User: The target is a YbhB/YbcL family Raf kinase inhibitor-like protein.

Target sequence: MVEMKIESNSFIANAFMPAKFSCEGQEVNPELMISDIPKEAKFLALIMDDPDAPNETFIHWIVWNIKTEGSKKTIPENSVPGTQGKNSAGKTGYIGPCPPTGTHRYYFKVFALKEKLLLRDGTARKELEEALQGKTIAKAQLMGKYTRR

Starting minibinder sequence: HRERARRLEDPAVLEREFRRALAEARRTSARLRRLAELVPPSPRRRFVETLLAFIAAQGRGARTPRGRRNFVEYYLELEEELARLVAEMEEAAR

Predicted starting complex, target first:
């Protein structure tokens, strides 16, 4: 059985992310390629987070209502692929890796859904996760590492 | 770190060190934010702004003794870098 996948042309899974996507570069989202999306899934949601942050998991990016393109979806670099919510800096959209010390892991978690989510702009992670319960029909994740120079 | 970790097990010591670290972090962040506003938009200005956002988030998340110890250690590791950034932004703002 083939399961949904998420990959990037910009870094290999579990390897280091280019500085381009971090606070030390352009601070734009990388290209992401999602494949083997279930036929029934018409939308994706995405959560990018850093569980290695000292106190709480830091939310770098949340997006929902990303329309699928058949069994695949490419999210271009530096793009707004759906409705964006509030990250842990209190801003809407993508904020790049910026680990204060050491190497942190950054997870791009994608969720496939049959239906559009009815969430207001600026929704935070908790509200999105609650909306995903019982509606997620497939998941995938991609991890990249980053260390500040 | 073992010695610092042992000292911070004392609730009174932890409270004092956390209050000091938080106050210093907030003071330095405010100064950097004001200085950054005087510098034209640049990758370096954005780096400062992003780093300050991470510091603020970690301060807001420091609600338990463990979280407060984490913040104290986190701030101490950044202290010299923040001082260098203040000097850098002061020069850039002239």
């Amino acid at each position: 059985m083939v399961e949904m996948k998420i990959e990037s042309n910009s870094f290999i899974a579990n390897a280091f992310m280019p500085a381009k996507f971090s606070c030390e570069g352009q601070e734009v989202n990388p290209e992401l390629m999602i494949s083997d999306i279930p036929k029934e899934a018409k939308f994706l949601a995405l959560i990018m987070d850093d569980p290695d942050a000292p106190n709480e998991t830091f939310i770098h990016w949340i997006v929902w209502n990303i329309k699928t393109e058949g069994s695949k979806k490419t999210i271009p670099e530096n793009s707004v692929p759906g409705t964006q919510g509030k990250n842990s800096a209190g801003k809407t959209g993508y904020i790049g890796p910026c680990p204060p010390t050491g190497t942190h892991r950054y997870y791009f978690k994608v969720f496939a859904l049959k239906e559009k989510l009815l969430l207001r702009d600026g929704t935070a992670r908790k509200e999105l996760e609650e909306a995903l319960q019982g509606k997620t029909i497939a998941k995938a994740q991609l991890m990249g590492k980053y260390t500040r120079r | 770190h073992r010695e610092r970790a042992r000292r911070l097990e004392d609730p009174a010591v932890l409270e004092r060190e956390f209050r000091r670290a938080l106050a210093e972090a907030r003071r330095t962040s405010a100064r950097l934010r004001r200085l950054a506003e005087l510098v034209p938009p640049s990758p370096r200005r954005r780096f400062v702004e992003t780093l300050l956002a991470f510091i603020a988030a970690q301060g807001r998340g420091a609600r338990t003794p463990r979280g407060r110890r984490n913040f104290v250690e986190y701030y101490l590791e950044l202290e010299e870098e923040l001082a260098r950034l203040v000097a850098e932004m002061e020069e850039a703002a002239r």

Expert: All structures here, and all verdicts on whether binding rises, falls or holds, are computed rather than measured.

User: Does Y to M at position 74 of the binder weaken binding?

Expert: No, it is predicted to strengthen it greatly. In helix 4, Y74 lies against the target's P54 and P100. M74 keeps only P100, while the binder's F54 gains contact with the target's A53 and P54. The slimmer, flexible methionine may leave room for that ring to settle against the loop. This variant becomes the parent sequence.

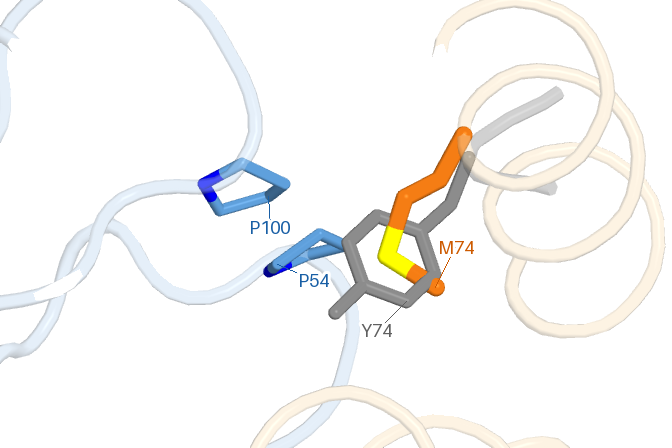
Y to M at position 74 near target P54 and P100, with the old side chain gray, the new one orange and target residues blue. Throughout, dashed lines are the polar contacts of just the one model drawn; the text goes by what most predictions agree on, which may be fewer bonds.

User: Do R to N at position 46, Q to W at 58 and L to Y at 78 improve complementarity?

Expert: No, predicted binding worsens sharply, and the parent stays. No reliable bound arrangement emerges. In the parent, R46 forms a salt bridge with target E27, Q58 hydrogen-bonds to the backbone of target N55, and L78 rests on target P100. Losing the charge or crowding the loops with large rings could each be responsible.

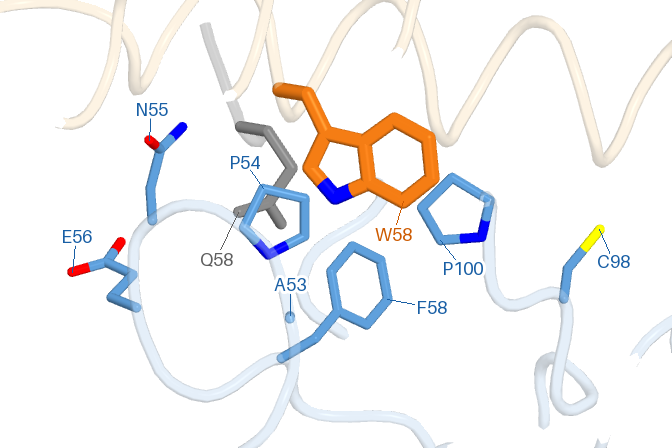
Q to W at position 58, with target residues including P54, N55 and E56.

User: Before I order E to L at position 77, does it hurt binding?

Expert: No, it is predicted to be essentially neutral, so the parent is kept. The binder's E77 both touches and hydrogen-bonds to target T101. Leucine keeps the contact without the bond, which suggests that the bond contributes little.

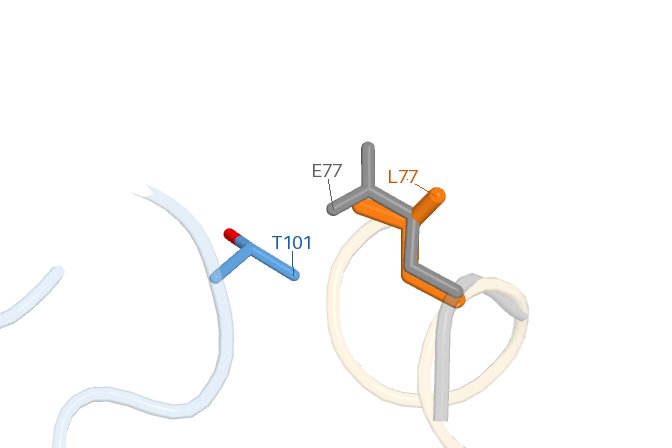
E to L at position 77 beside target T101.

User: Is R to Y at position 60 expected to enhance or reduce affinity?

Expert: It is expected to do neither, and is not carried forward. The binder's R60 hydrogen-bonds to the backbone of target S88, whereas tyrosine finds no lasting partner. The binder's R63 also loses its salt bridge with target E56, while its Q58 gains a bond to that residue's backbone. These polar links seem exchangeable.

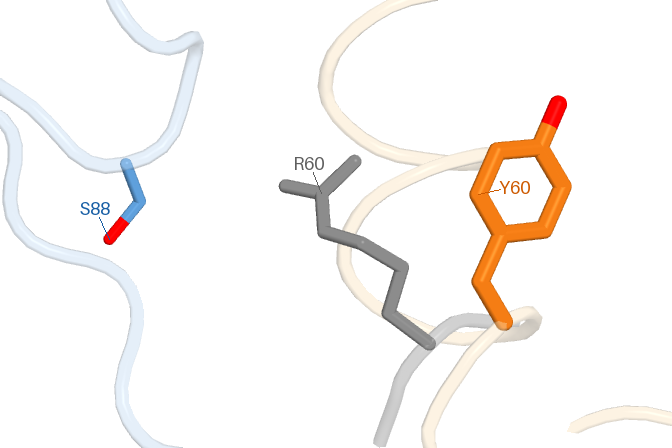
R to Y at position 60, shown with target S88.

User: Where does a variant with A to G at position 57, F to H at 71 and L to F at 78 land relative to the parent?

Expert: Far below it in predicted binding, so it is dropped. The binder's A57 sits against target F58, which glycine only grazes, and F78 loses leucine's contact with target P100. Position 71 just brushes target N55 either way. Thinner nonpolar packing is a plausible cause, and glycine may also destabilize helix 3.

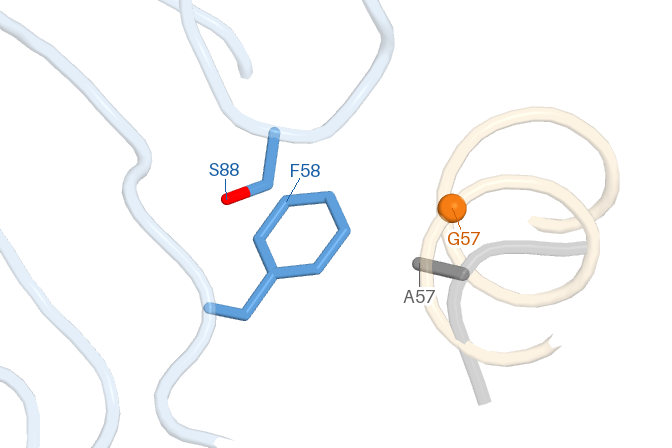
A to G at position 57, with target F58 and S88.

User: Do R to M at position 46, L to A at 51 and E to D at 77 weaken binding?

Expert: No, predicted binding looks unaffected, and the parent stands. M46 still leans on target E27 but gives up arginine's salt bridge and its bonds to the backbone of target G25 and Q26. A51 hardly reaches target C98, which leucine covers, and D77 touches target T101 without a hydrogen bond. The interface appears able to spare these interactions.

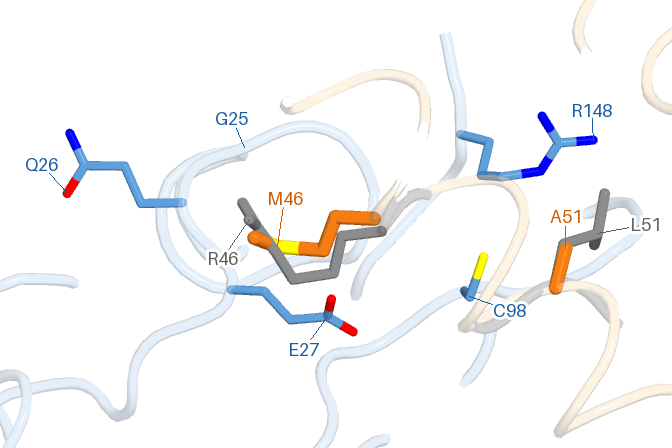
R to M at position 46 and L to A at 51, with target residues including E27 and C98.

User: Does A to E at position 53 improve the fit to the target?

Expert: No, modelled binding becomes much worse, so alanine stays. The binder's A53 rests against target A89. Glutamate keeps that contact and adds a salt bridge with target K91, but the binder's G67 and N70 lose their hydrogen bonds to target N55, and its R46 loses one to target Q26. The larger, charged side chain may shift the binder, costing more than the new bridge returns.

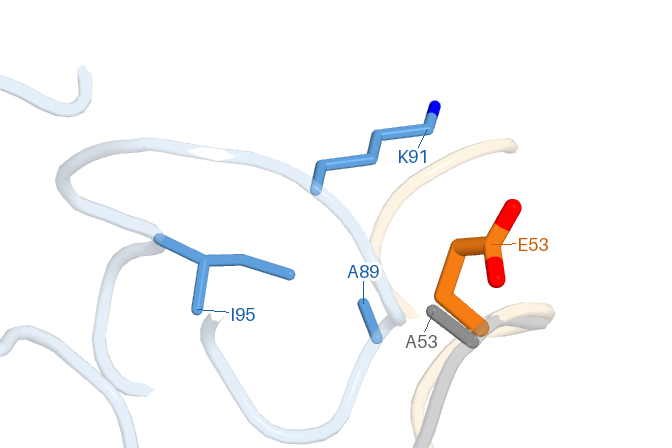
A to E at position 53, with target A89, K91 and I95.

User: Would ordering T to D at position 50, L to T at 51 and F to Q at 71 cost me binding?

Expert: Yes, binding is predicted to suffer badly, and the variant is set aside. It has no convincing placement on the target. The parent's T50 nestles among target C23, I95 and C98 and hydrogen-bonds to target E27, with L51 also against C98. Aspartate would plausibly bury a charge beside another acid, though the polar substitutions at 51 and 71 may contribute.

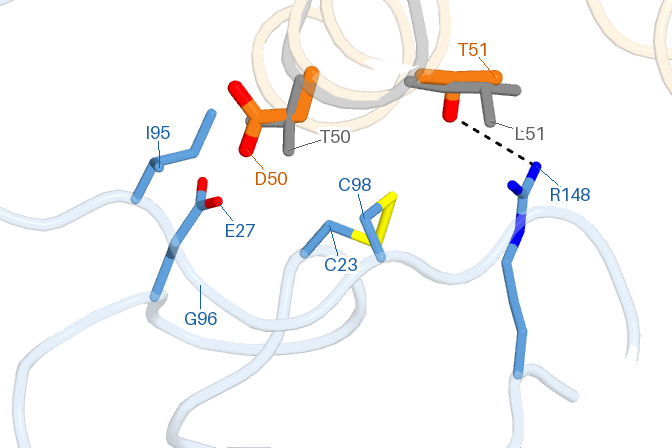
T to D at position 50 and L to T at 51, with target residues including C23, E27, I95 and C98.

User: Should R to E at position 46 enhance or reduce affinity?

Expert: It is expected to reduce it, so the parent keeps arginine. The salt bridge to target E27 and the nearby backbone bonds give way to two negative charges close together. Since methionine is tolerated here in an earlier combination, repulsion probably matters more than the missing bridge.

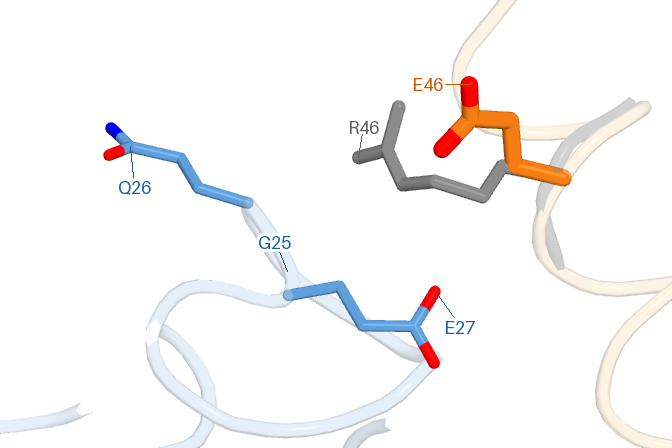
R to E at position 46, with target G25, Q26 and E27.

User: How does a variant with A to I at position 5, P to R at 43 and E to D at 77 compare with the parent?

Expert: It lands above it in predicted binding and becomes the parent sequence, with all three substitutions. R43, in helix 3, reaches target G25, where proline makes no stable contact. Position 5 stays off the interface, and D77 touches target T101 without glutamate's hydrogen bond. The binder's Q58 gains a bond to the backbone of target E56, while its R63 loses the bridge to that residue. A positive charge near the acidic target loop may help, but no substitution can be credited alone.

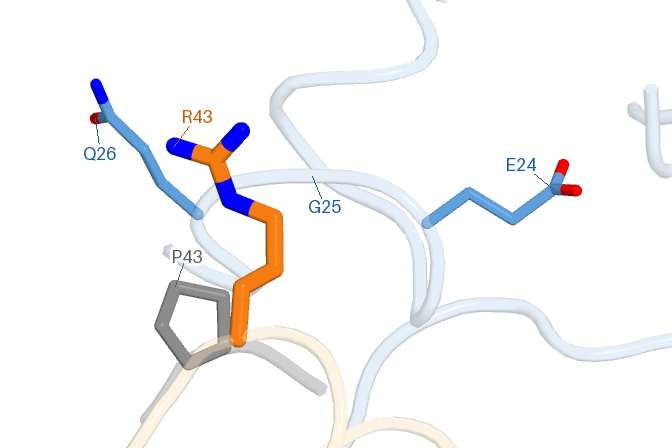
P to R at position 43, with target E24, G25 and Q26.

User: Do R to E at position 46, N to D at 70 and E to V at 81 weaken binding?

Expert: Yes, severely in the prediction, so none is kept. E46 again faces the like charge of target E27. D70 still touches target P54 but loses asparagine's hydrogen bonds to that residue's backbone and to target N55. V81 gives up the salt bridge with target R148. The drop exceeds that from E46 alone in the previous parent, suggesting that the other substitutions add to it.

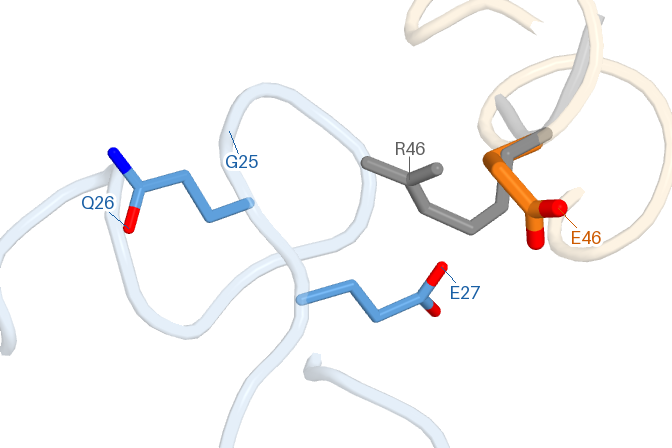
R to E at position 46, shown beside target G25, Q26 and E27.

User: Is complementarity better with R to L at position 46, F to R at 47 and F to N at 71?

Expert: No, computed binding falls steeply, and the parent is unchanged. The binder's F47 lies across target C23, E24, C98 and R148. R47 forms a salt bridge with E24, but loses C98 and brings its positive charge near R148. L46 touches target E27 without a bridge, and N71 gains a hydrogen bond to target N55. The new polar links apparently cannot offset the losses, of which the ring is a likely major one.

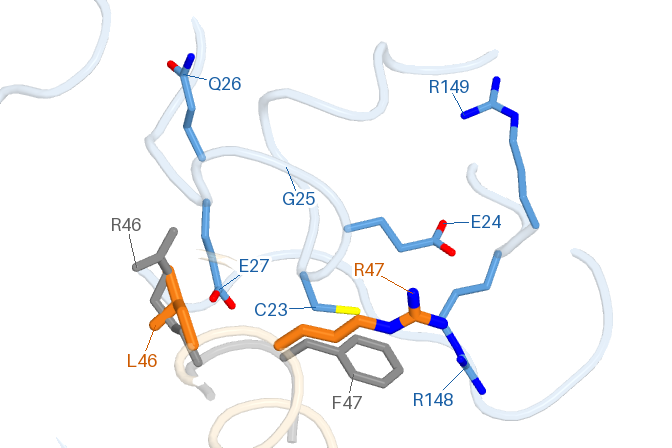
F to R at position 47 and R to L at 46, with target residues including C23, E24, E27 and R148.

User: If I order E to G at position 9, does binding suffer?

Expert: No, the prediction is about level, and the parent keeps glutamate. This position in the binder's helix 1 has no persistent contact with the target before or after, which fits the lack of effect.

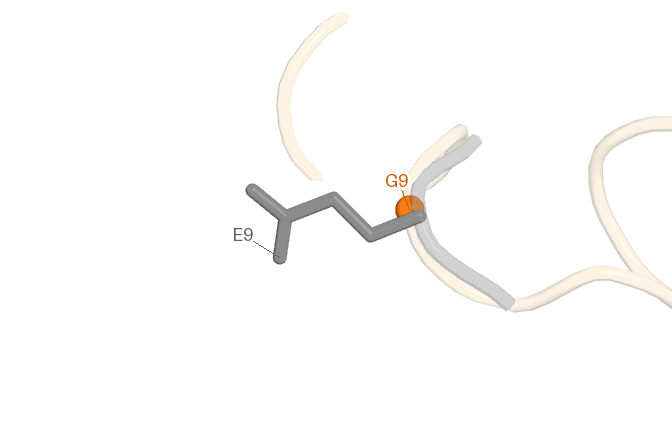
E to G at position 9, with no target residue close enough to draw.

User: Are F to V at position 54, A to V at 57 and E to A at 81 expected to raise or lower affinity?

Expert: Neither is expected, so the parent stays. V54 keeps target F58 and P100 but no longer reaches target A53 and P54. V57 keeps target F58 and extends to target E56 and S88, perhaps making up for the smaller neighbor. A81 loses the bridge to target R148, which seems dispensable in this setting.

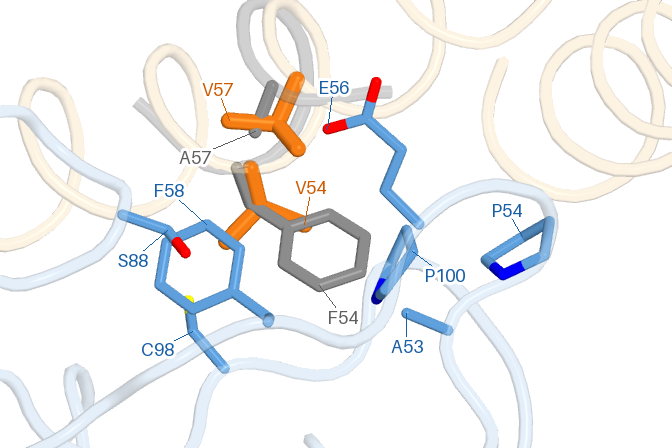
F to V at position 54 and A to V at 57, with target residues including P54, F58, S88 and P100.

User: Where does a variant with R to K at position 46, F to A at 47 and F to W at 54 fall?

Expert: Far below the parent in predicted binding, so it is discarded. No trustworthy complex is modelled, leaving only the old contacts as a guide. Lysine retains the charge that pairs with target E27, but alanine removes the ring covering target C23 and C98, and tryptophan may be too large between target P54, F58 and P100.

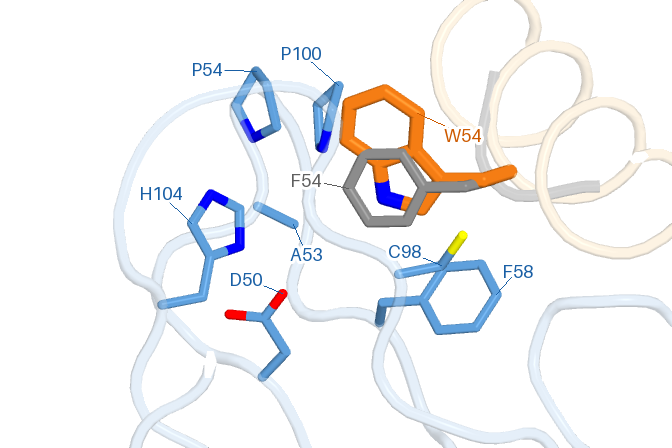
F to W at position 54, with the variant laid onto the parent's pose, among target residues including P54, F58 and P100.

User: Do T to S at position 50, F to Q at 54 and Q to F at 58 weaken binding?

Expert: Yes, a large loss is predicted, and the parent is retained. S50 keeps the hydrogen bond to target E27 but loses threonine's packing against target C23, I95 and C98. Q54 puts a polar amide against target F58 and C98. The binder's new F58 touches target A53, P54 and P100 but forfeits glutamine's bonds to target N55 and E56, and the binder's G67 and N70 also let go of N55. Both the nonpolar fit and the polar network appear to deteriorate.

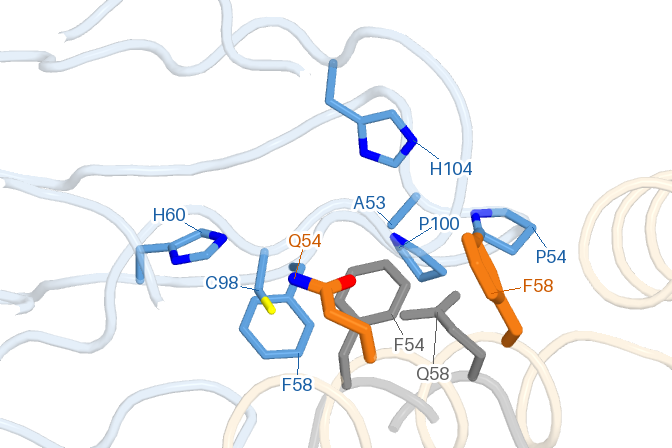
F to Q at position 54 and Q to F at 58, with target residues including P54, F58, C98 and P100.

User: Which design comes out best, and what does this target want?

Expert: The best carries A to I at position 5, P to R at 43, Y to M at 74 and E to D at 77. It is predicted to bind far better than the start, with a confidently modelled interface.

Its sequence is: HRERIRRLEDPAVLEREFRRALAEARRTSARLRRLAELVPPSRRRRFVETLLAFIAAQGRGARTPRGRRNFVEMYLDLEEELARLVAEMEEAAR

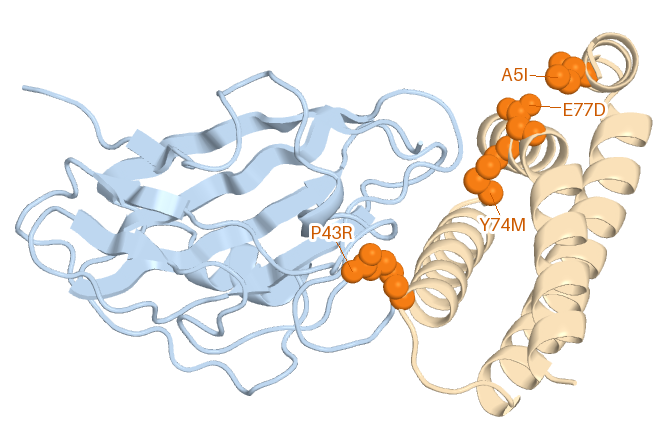
The final complex, with the target pale blue, the binder pale orange and side chains that differ from the start as orange spheres.

The predictions favor binder helices 3 and 4 fitted against the target's loops, with methionine rather than tyrosine at 74 beside target P100. They also favor F47 and T50 over target C23 and C98, a nonpolar residue at 54 against target F58, a small one at 53, L78 on target P100, and Q58 and N70 hydrogen-bonding to the target's P54 to E56 loop. Much of this is inferred from combined substitutions.

Near the acidic target loop from E24 to E27, the predictions favor arginine at binder position 46 and possibly 43, while positions 60, 77 and 81 appear more forgiving. They argue against acids at 46 or 53, and probably at 50, and against trading close packing or the bonds to target N55 for a new salt bridge.